A proline, set in a short loop between two helices, marks one side of this site on arsenate reductase from Campylobacterales. Nearby lie a hydrophobic strand, a leucine-bearing helix and several aspartates.

Target sequence: MKVYGIKNCDSVRKAVRFLRDRNIDFEMVDFKVNPVGCDTIERWLRQIPVEALFNSRGTSYRRLGLKKLDLDDDQKREWLCRENMLIKRPVIECDDGDIVVGYDEELYKDLFNGQCDT

Starting nanobody: QVQLQESGGGLVQAGGSLRLSCAASGRTSRINAMGWFRQAPGKEREFVTAIWLGSGSTNYADSVKGRFTISRDNAKNTAYLQMNSLKPEDTAVYYCAGKRGNGVDFIPAYKYWGQGTQVTVSS

Backbone model:
Amino acid sequence: MKVYGIKNCDSVRKAVRFLRDRNIDFEMVDFKVNPVGCDTIERWLRQIPVEALFNSRGTSYRRLGLKKLDLDDDQKREWLCRENMLIKRPVIECDDGDIVVGYDEELYKDLFNGQCDT
Amino acid sequence: QVQLQESGGGLVQAGGSLRLSCAASGRTSRINAMGWFRQAPGKEREFVTAIWLGSGSTNYADSVKGRFTISRDNAKNTAYLQMNSLKPEDTAVYYCAGKRGNGVDFIPAYKYWGQGTQVTVSS
């Protein structure tokens, strides 16, 4: 299991605490240290719509001035590859490639009712 | 791998009711939600309803709200679709599907599919 995000993000901290409290092993992948490429983004977008992955409420979205560009879905896909800080955090990826985006305690309880990787 | 098997389809008059079942077998820990989709001739497959297997929370397409009810029996690994007040527009092949991850109405996220069961609503 991999947890993608930024170490200091509140949602990532909550997700990590949830996993640790349940003794679930994971690898942390920090976007600032180990960015993901388009192959990974495309793999994820086969499972979820781009709106579920694209963070339009974060600092990077505002700093890049993206609201006034009125991006379509293809443009959002391209931006996610270019600027991983636009990715909603965390992304949890099971060993079989299934993903969960964001922290939601009730979803995490359902997700880990059956083991993601064991 | 998860195997899904639908049952309960058939022919019914408008205003009538049917109950569909979907039994899941195999590695059922690989799914956290079960849903129903339908496809009418010449149309794209569309979301009908889904249930989160742990919490029991449900989602419905606007076209079926108040008429259809999804439920589950986790001991039997089975989801049920109670269809009431059926209309000719409900005529379709109904597919059971299973997924893991976010959201319940995004068809590409569903990895496991049943073979489908025909529901025909006559006027």

Numbering runs sequentially along each chain, with no antibody scheme. Every structure and outcome here comes from prediction, and nothing is measured at the bench. Each mutant is built on, and compared with, the best design so far, called the reference.

What does G54R do in the nanobody's CDR2?

Result: It ranks about the same. Glycine only grazes target D110, whereas arginine forms a salt bridge with it and lies against target K109. Binder R100 meanwhile loses touch with target C94, which may offset the gain. The starting design stays the reference.

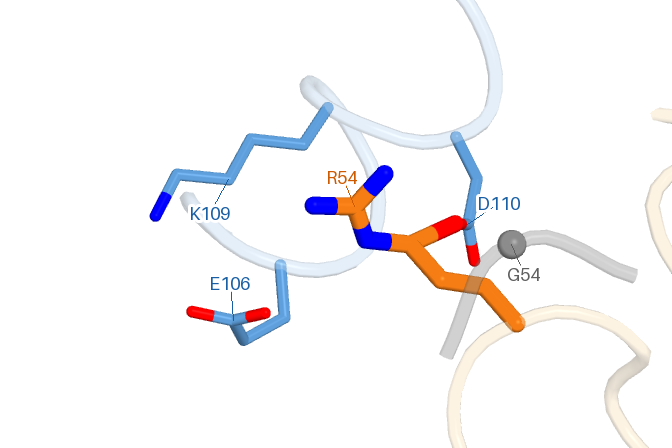
G54R near target E106, K109 and D110, with the old side chain gray, the new one orange and target residues blue. Dashes in these pictures mark polar contacts in a single prediction; the text goes by what most predictions agree on, which may be fewer bonds.

How does G101V/N102I fare in CDR3?

Result: This mutant underperforms in silico. In the reference, binder G101 skims target I99, V100, L107 and L111, while binder N102 rests on target V100 and V101 and hydrogen-bonds to the latter's backbone. The mutant cannot be placed reliably. Valine may crowd a tight spot, and isoleucine has no side-chain amide to bond with, but their effects cannot be separated.

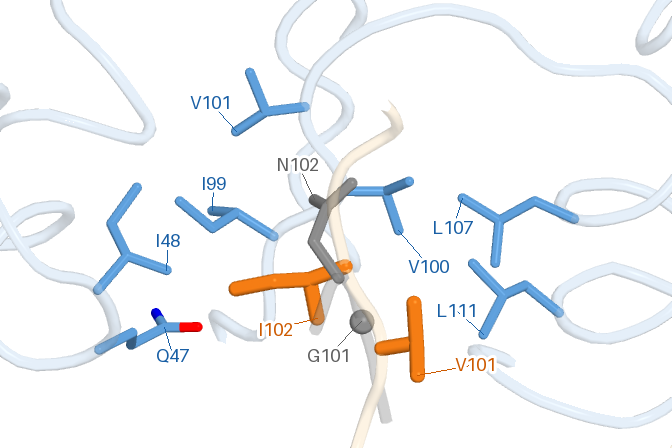
G101V/N102I beside target I99, V100, V101, L107 and L111.

What about N32P/L53M, in CDR1 and CDR2?

Result: Computed binding goes down. Binder N32 lightly touches target L107, D110 and L111, and binder L53 has no stable partner. The mutant's position is uncertain, so contacts offer no explanation, though proline could distort CDR1.

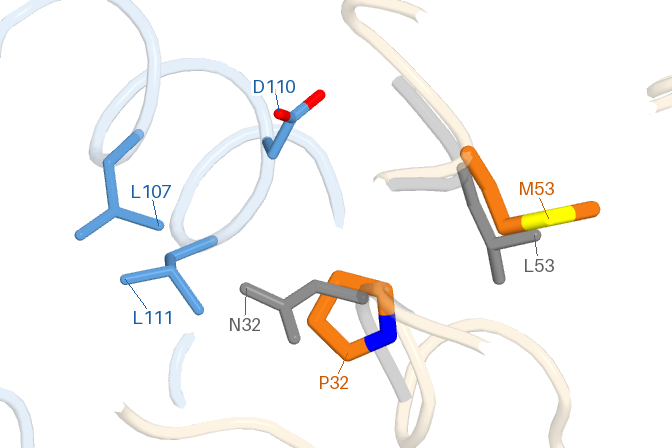
N32P/L53M with target L107, D110 and L111.

What happens with W52V in CDR2?

Result: The ranking holds roughly level, and the reference is unchanged. Tryptophan leans on target L107, while the smaller valine only brushes target D110. Binder R100 also slips off target C94. The large ring appears dispensable in this background.

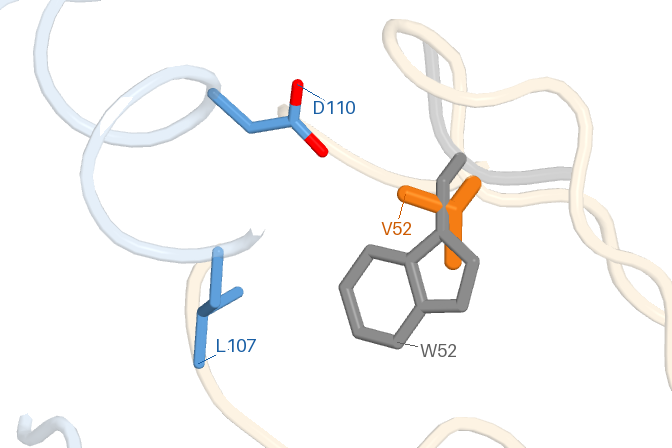
W52V near target L107 and D110.

How does K99R/A109G, in CDR3, compare?

Result: It outperforms the reference in silico and takes its place. Binder K99 has no lasting contact, but arginine hydrogen-bonds to the backbone of target Q47, plausibly helped by its broad guanidinium group. Binder A109 sits against that glutamine, whereas glycine just grazes it and target R46. In CDR1, R27 and R30 gain hydrogen bonds to the backbone of target T118. The credit belongs to the pair.

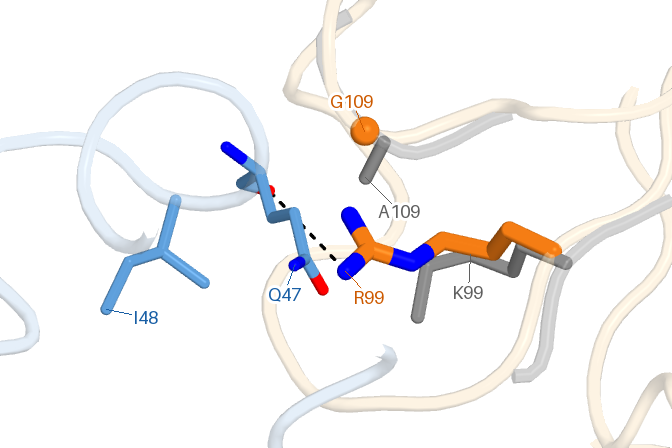
K99R/A109G beside target Q47 and I48.

What follows from R30S/G54I, in CDR1 and CDR2?

Result: The mutant ranks worse. Serine gives up binder R30's salt bridge to target D96 and its bond to T118, and binder R27 lets go of T118 too. Isoleucine keeps the backbone hydrogen bond that binder G54 now makes to target D110 and adds packing there, while binder S55 also bonds to D110. The CDR1 losses probably outweigh these gains.

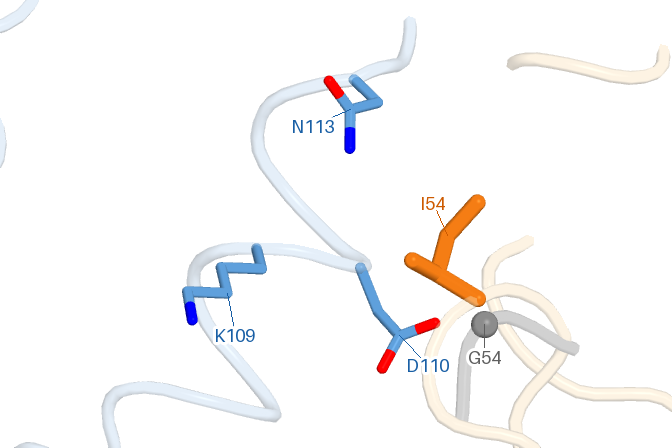
G54I near target K109, D110 and N113.

Where does R27Q/L53F/G109N, spanning all three CDRs, land?

Result: Computed binding drops sharply. In the reference, binder R27 bonds to the backbone of target T118, binder L53 brushes target D110, and binder G109 skirts target R46 and Q47. No dependable complex emerges for the mutant, and no single substitution can be blamed.

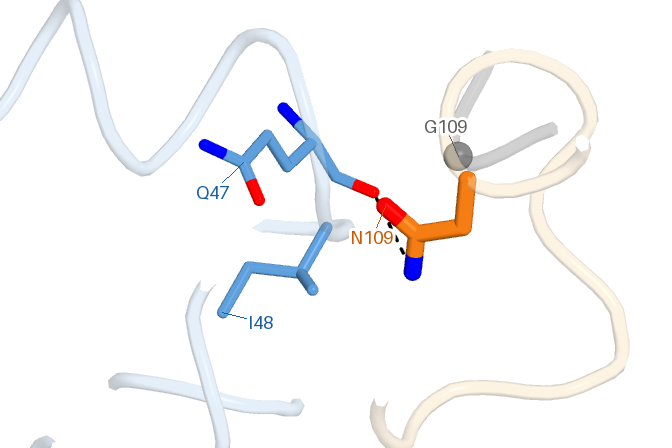
G109N beside target Q47 and I48.

What does R100Y/N102Q/G103Y do in CDR3?

Result: Computed binding goes up, and this becomes the reference. Binder Y100 gives up arginine's salt bridges to target D96 and D98, but nestles among target C94, D98, L111 and Q115 and hydrogen-bonds to the L111 backbone. Binder Q102 keeps asparagine's bond to the backbone of target V101 and reaches target L107 as well as V100. Binder Y103 covers target I48, P49 and A52, where glycine made no steady contact.

Aromatic rings suit such largely nonpolar surfaces, which may explain the joint gain. It comes despite the loss of the CDR1 bonds to target T118 and of binder G54's bond to target D110.

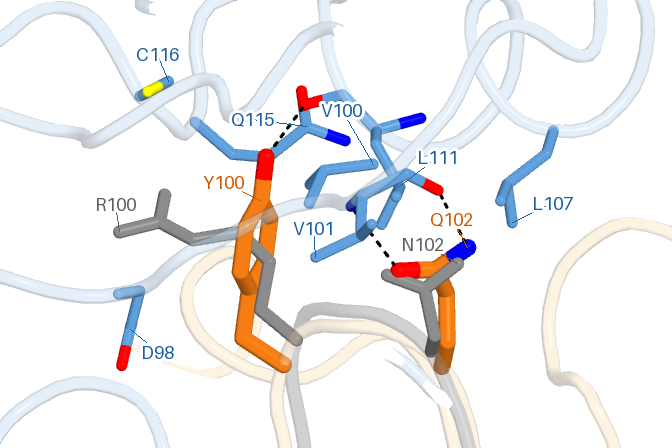
R100Y/N102Q among target D98, V100, V101, L107, L111, Q115 and C116.

How does F106N/G109S fare in CDR3?

Result: It is a far poorer predicted binder. Binder F106 lies across target Q47, I48 and P49, with binder G109 lightly touching R46 and Q47. The mutant finds no convincing placement. A small polar asparagine seems an unlikely substitute for the ring, though the serine may contribute.

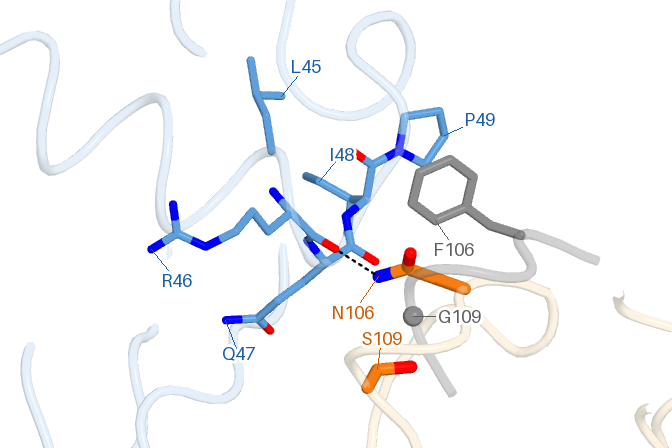
F106N/G109S by target R46, Q47, I48 and P49.

What is the effect of R99T in CDR3?

Result: The design ranks far worse. Arginine's hydrogen bond to the backbone of target Q47 disappears, and threonine, presumably too short, finds no partner. Added packing of binder Q102 against target V101 does not compensate. This single substitution shows that position 99 matters greatly to the prediction.

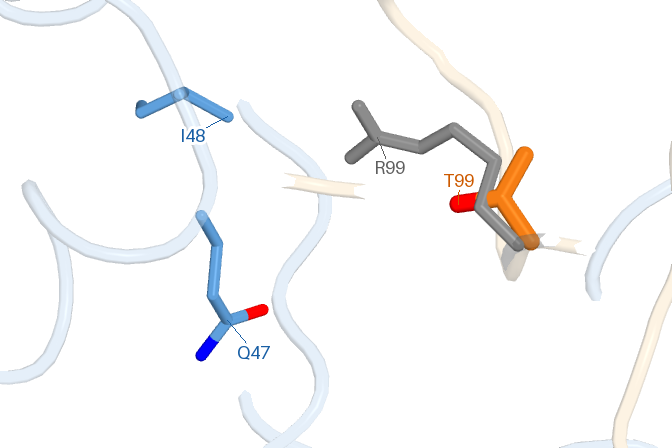
R99T near target Q47 and I48.

What if Y100R returns this CDR3 position to its starting residue?

Result: Computed binding falls. Arginine forms a salt bridge with target D96, touches D98, L111 and C116, and bonds to the C116 backbone. It lacks tyrosine's contacts with target C94 and Q115 and the bond to the L111 backbone. Tyrosine therefore earns its own credit in this background, suggesting that fit counts for more here than pairing charges.

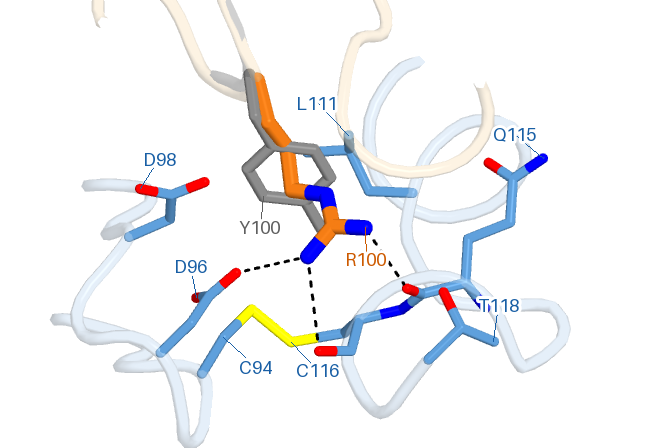
Y100R among target C94, D96, D98, L111, Q115 and C116.

How does F106Q compare, in CDR3?

Result: It underperforms badly in silico. With glutamine replacing the binder's ring over target Q47, I48 and P49, the nanobody can no longer be positioned with confidence. A flexible amide probably cannot reproduce the flat, nonpolar face that suits proline and isoleucine.

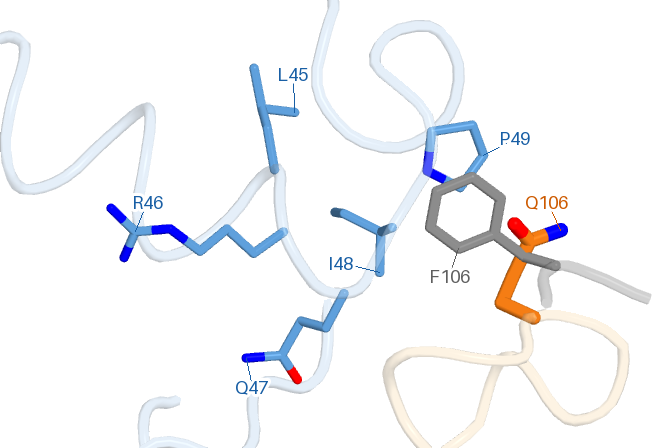
F106Q beside target Q47, I48 and P49.

And R99N/Y100K/F106L, all in CDR3?

Result: Predicted binding falls steeply. The substitutions remove the arginine that bonds to target Q47, the tyrosine against target C94 and L111, and the phenylalanine over target P49. The resulting complex is too uncertain to read, so the loss cannot be divided among them.

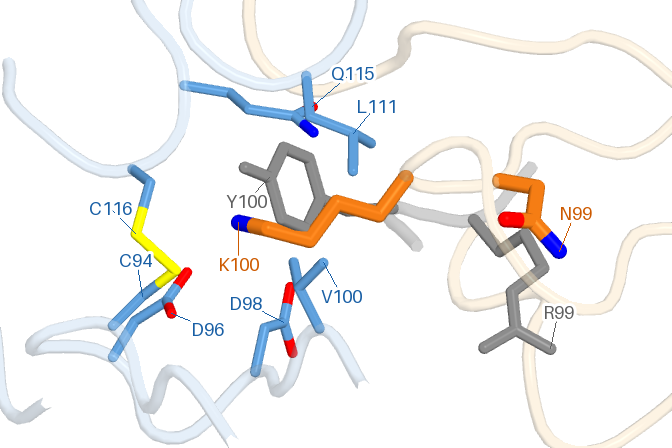
R99N/Y100K near target C94, D96, D98, L111, Q115 and C116.

What does Y100L do in CDR3?

Result: This mutant ranks much worse. Leucine still meets target D98, L111 and Q115, but loses C94 and the bond to the L111 backbone. Binder Q102 picks up packing with target V101, to little effect. Since arginine costs less than leucine, the position seems to reward reach and a hydrogen-bond donor, beyond hydrophobicity alone.

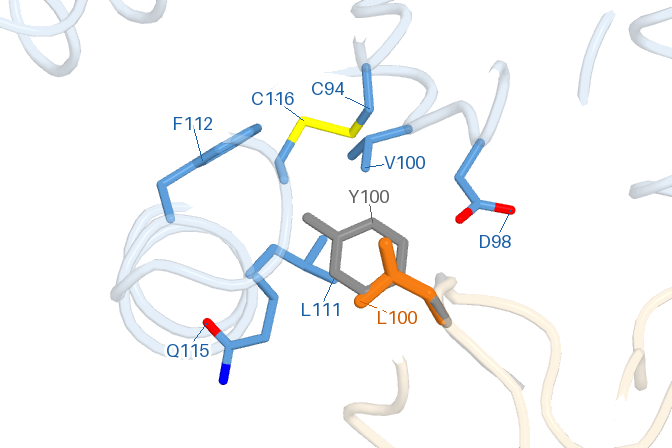
Y100L among target C94, D98, L111, Q115 and C116.

What comes of Y103M/G109N in CDR3?

Result: The outcome is a much poorer predicted binder, with no trustworthy arrangement on the target. Methionine replaces the ring covering target I48, P49 and A52, and asparagine adds bulk beside target R46 and Q47. Either could be responsible. Each mutant so far that replaces binder G109 fares very poorly, but always alongside other substitutions.

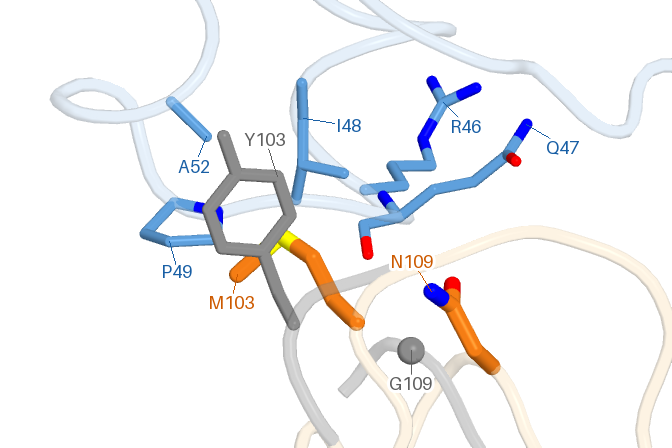
Y103M/G109N by target R46, Q47, I48, P49 and A52.

How does P108G fare in CDR3?

Result: It ranks better and becomes the reference. Proline only skims target R46, and glycine skims R46 and Q47, too small a difference to explain the gain. Farther away, binder R27 and R30 recover their bonds to the backbone of target T118. A more flexible CDR3 may let the whole nanobody settle more favorably.

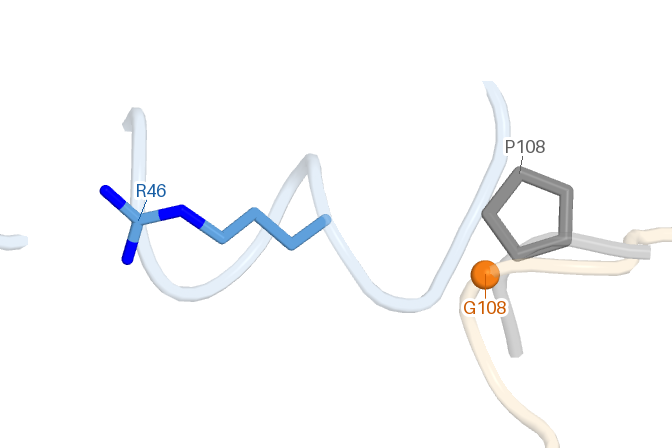
P108G next to target R46.

What happens with N32Y in CDR1?

Result: The mutant underperforms in silico. Binder N32 now hydrogen-bonds to target D110 and rests on L111. Tyrosine spreads over target D110, L111 and Q115 and bonds to Q115, but the D110 bond is lost, as is binder R30's bond to target T118. The larger ring may nudge CDR1 out of place.

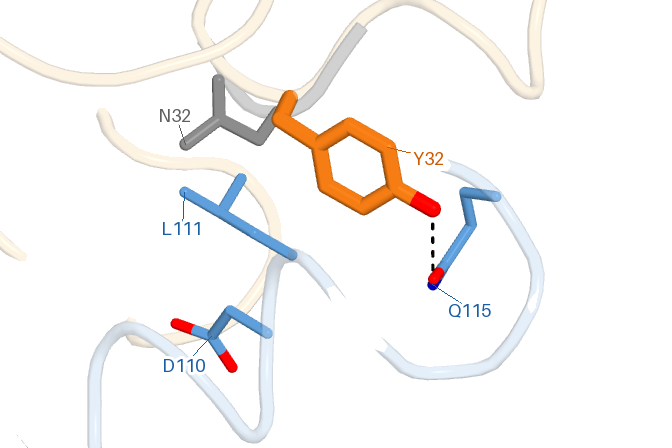
N32Y against target D110, L111 and Q115.

What about F106L on its own, in CDR3?

Result: Computed binding goes down by a wide margin. Phenylalanine spans target Q47, I48 and P49, while the leucine mutant has no reliable placement. Because both nonpolar leucine and polar glutamine fare so poorly, the ring's breadth and flatness are probably what count.

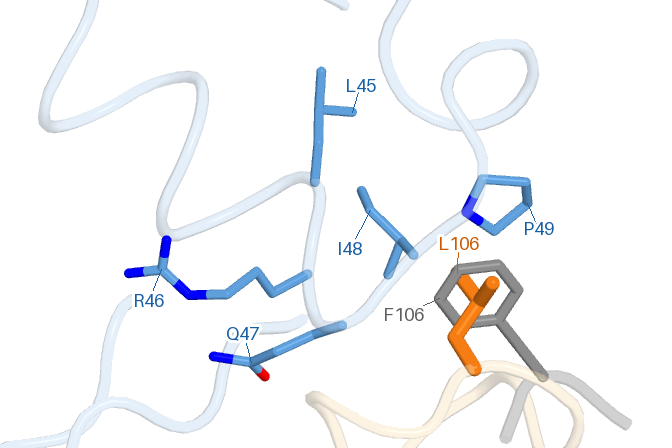
F106L beside target Q47, I48 and P49.

The best design overall carries K99R/R100Y/N102Q/G103Y/P108G/A109G, all in CDR3. It ranks far better than the start, and its interface is predicted with confidence.

Final nanobody: QVQLQESGGGLVQAGGSLRLSCAASGRTSRINAMGWFRQAPGKEREFVTAIWLGSGSTNYADSVKGRFTISRDNAKNTAYLQMNSLKPEDTAVYYCAGRYGQYVDFIGGYKYWGQGTQVTVSS

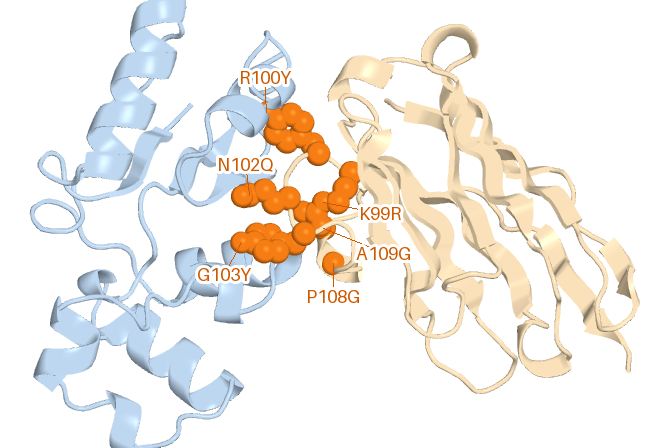
The whole final complex, with the target pale blue, the binder pale orange and side chains that differ from the start as orange spheres.

So what does this target want from a binder? The predictions favor aromatic cover around target P49, supplied by binder F106 over Q47, I48 and P49 and binder Y103 over I48, P49 and A52. The evidence is strongest for F106, since position 103 never changes alone. They also favor side chains that can reach the target's backbone: binder R99 to Q47, binder Y100 to L111 and, with less direct support, binder Q102 to V101.

Around that core, the best model pairs binder R30 with target D96 and binder K111 with target D96 and D98. Binder N32 bonds to target D110, and binder R27 and R30 bond to T118. Glycine is preferred to proline at binder position 108, and glycine is the safest choice at 109, though never tested in isolation.

The predictions disfavor leucine or glutamine at binder position 106, threonine at 99, leucine or arginine at 100, and tyrosine at 32. Extra contact between CDR2 and target D110 brings no computed gain in the mutants tried, so a new salt bridge or a larger side chain is not by itself a sign of a better design.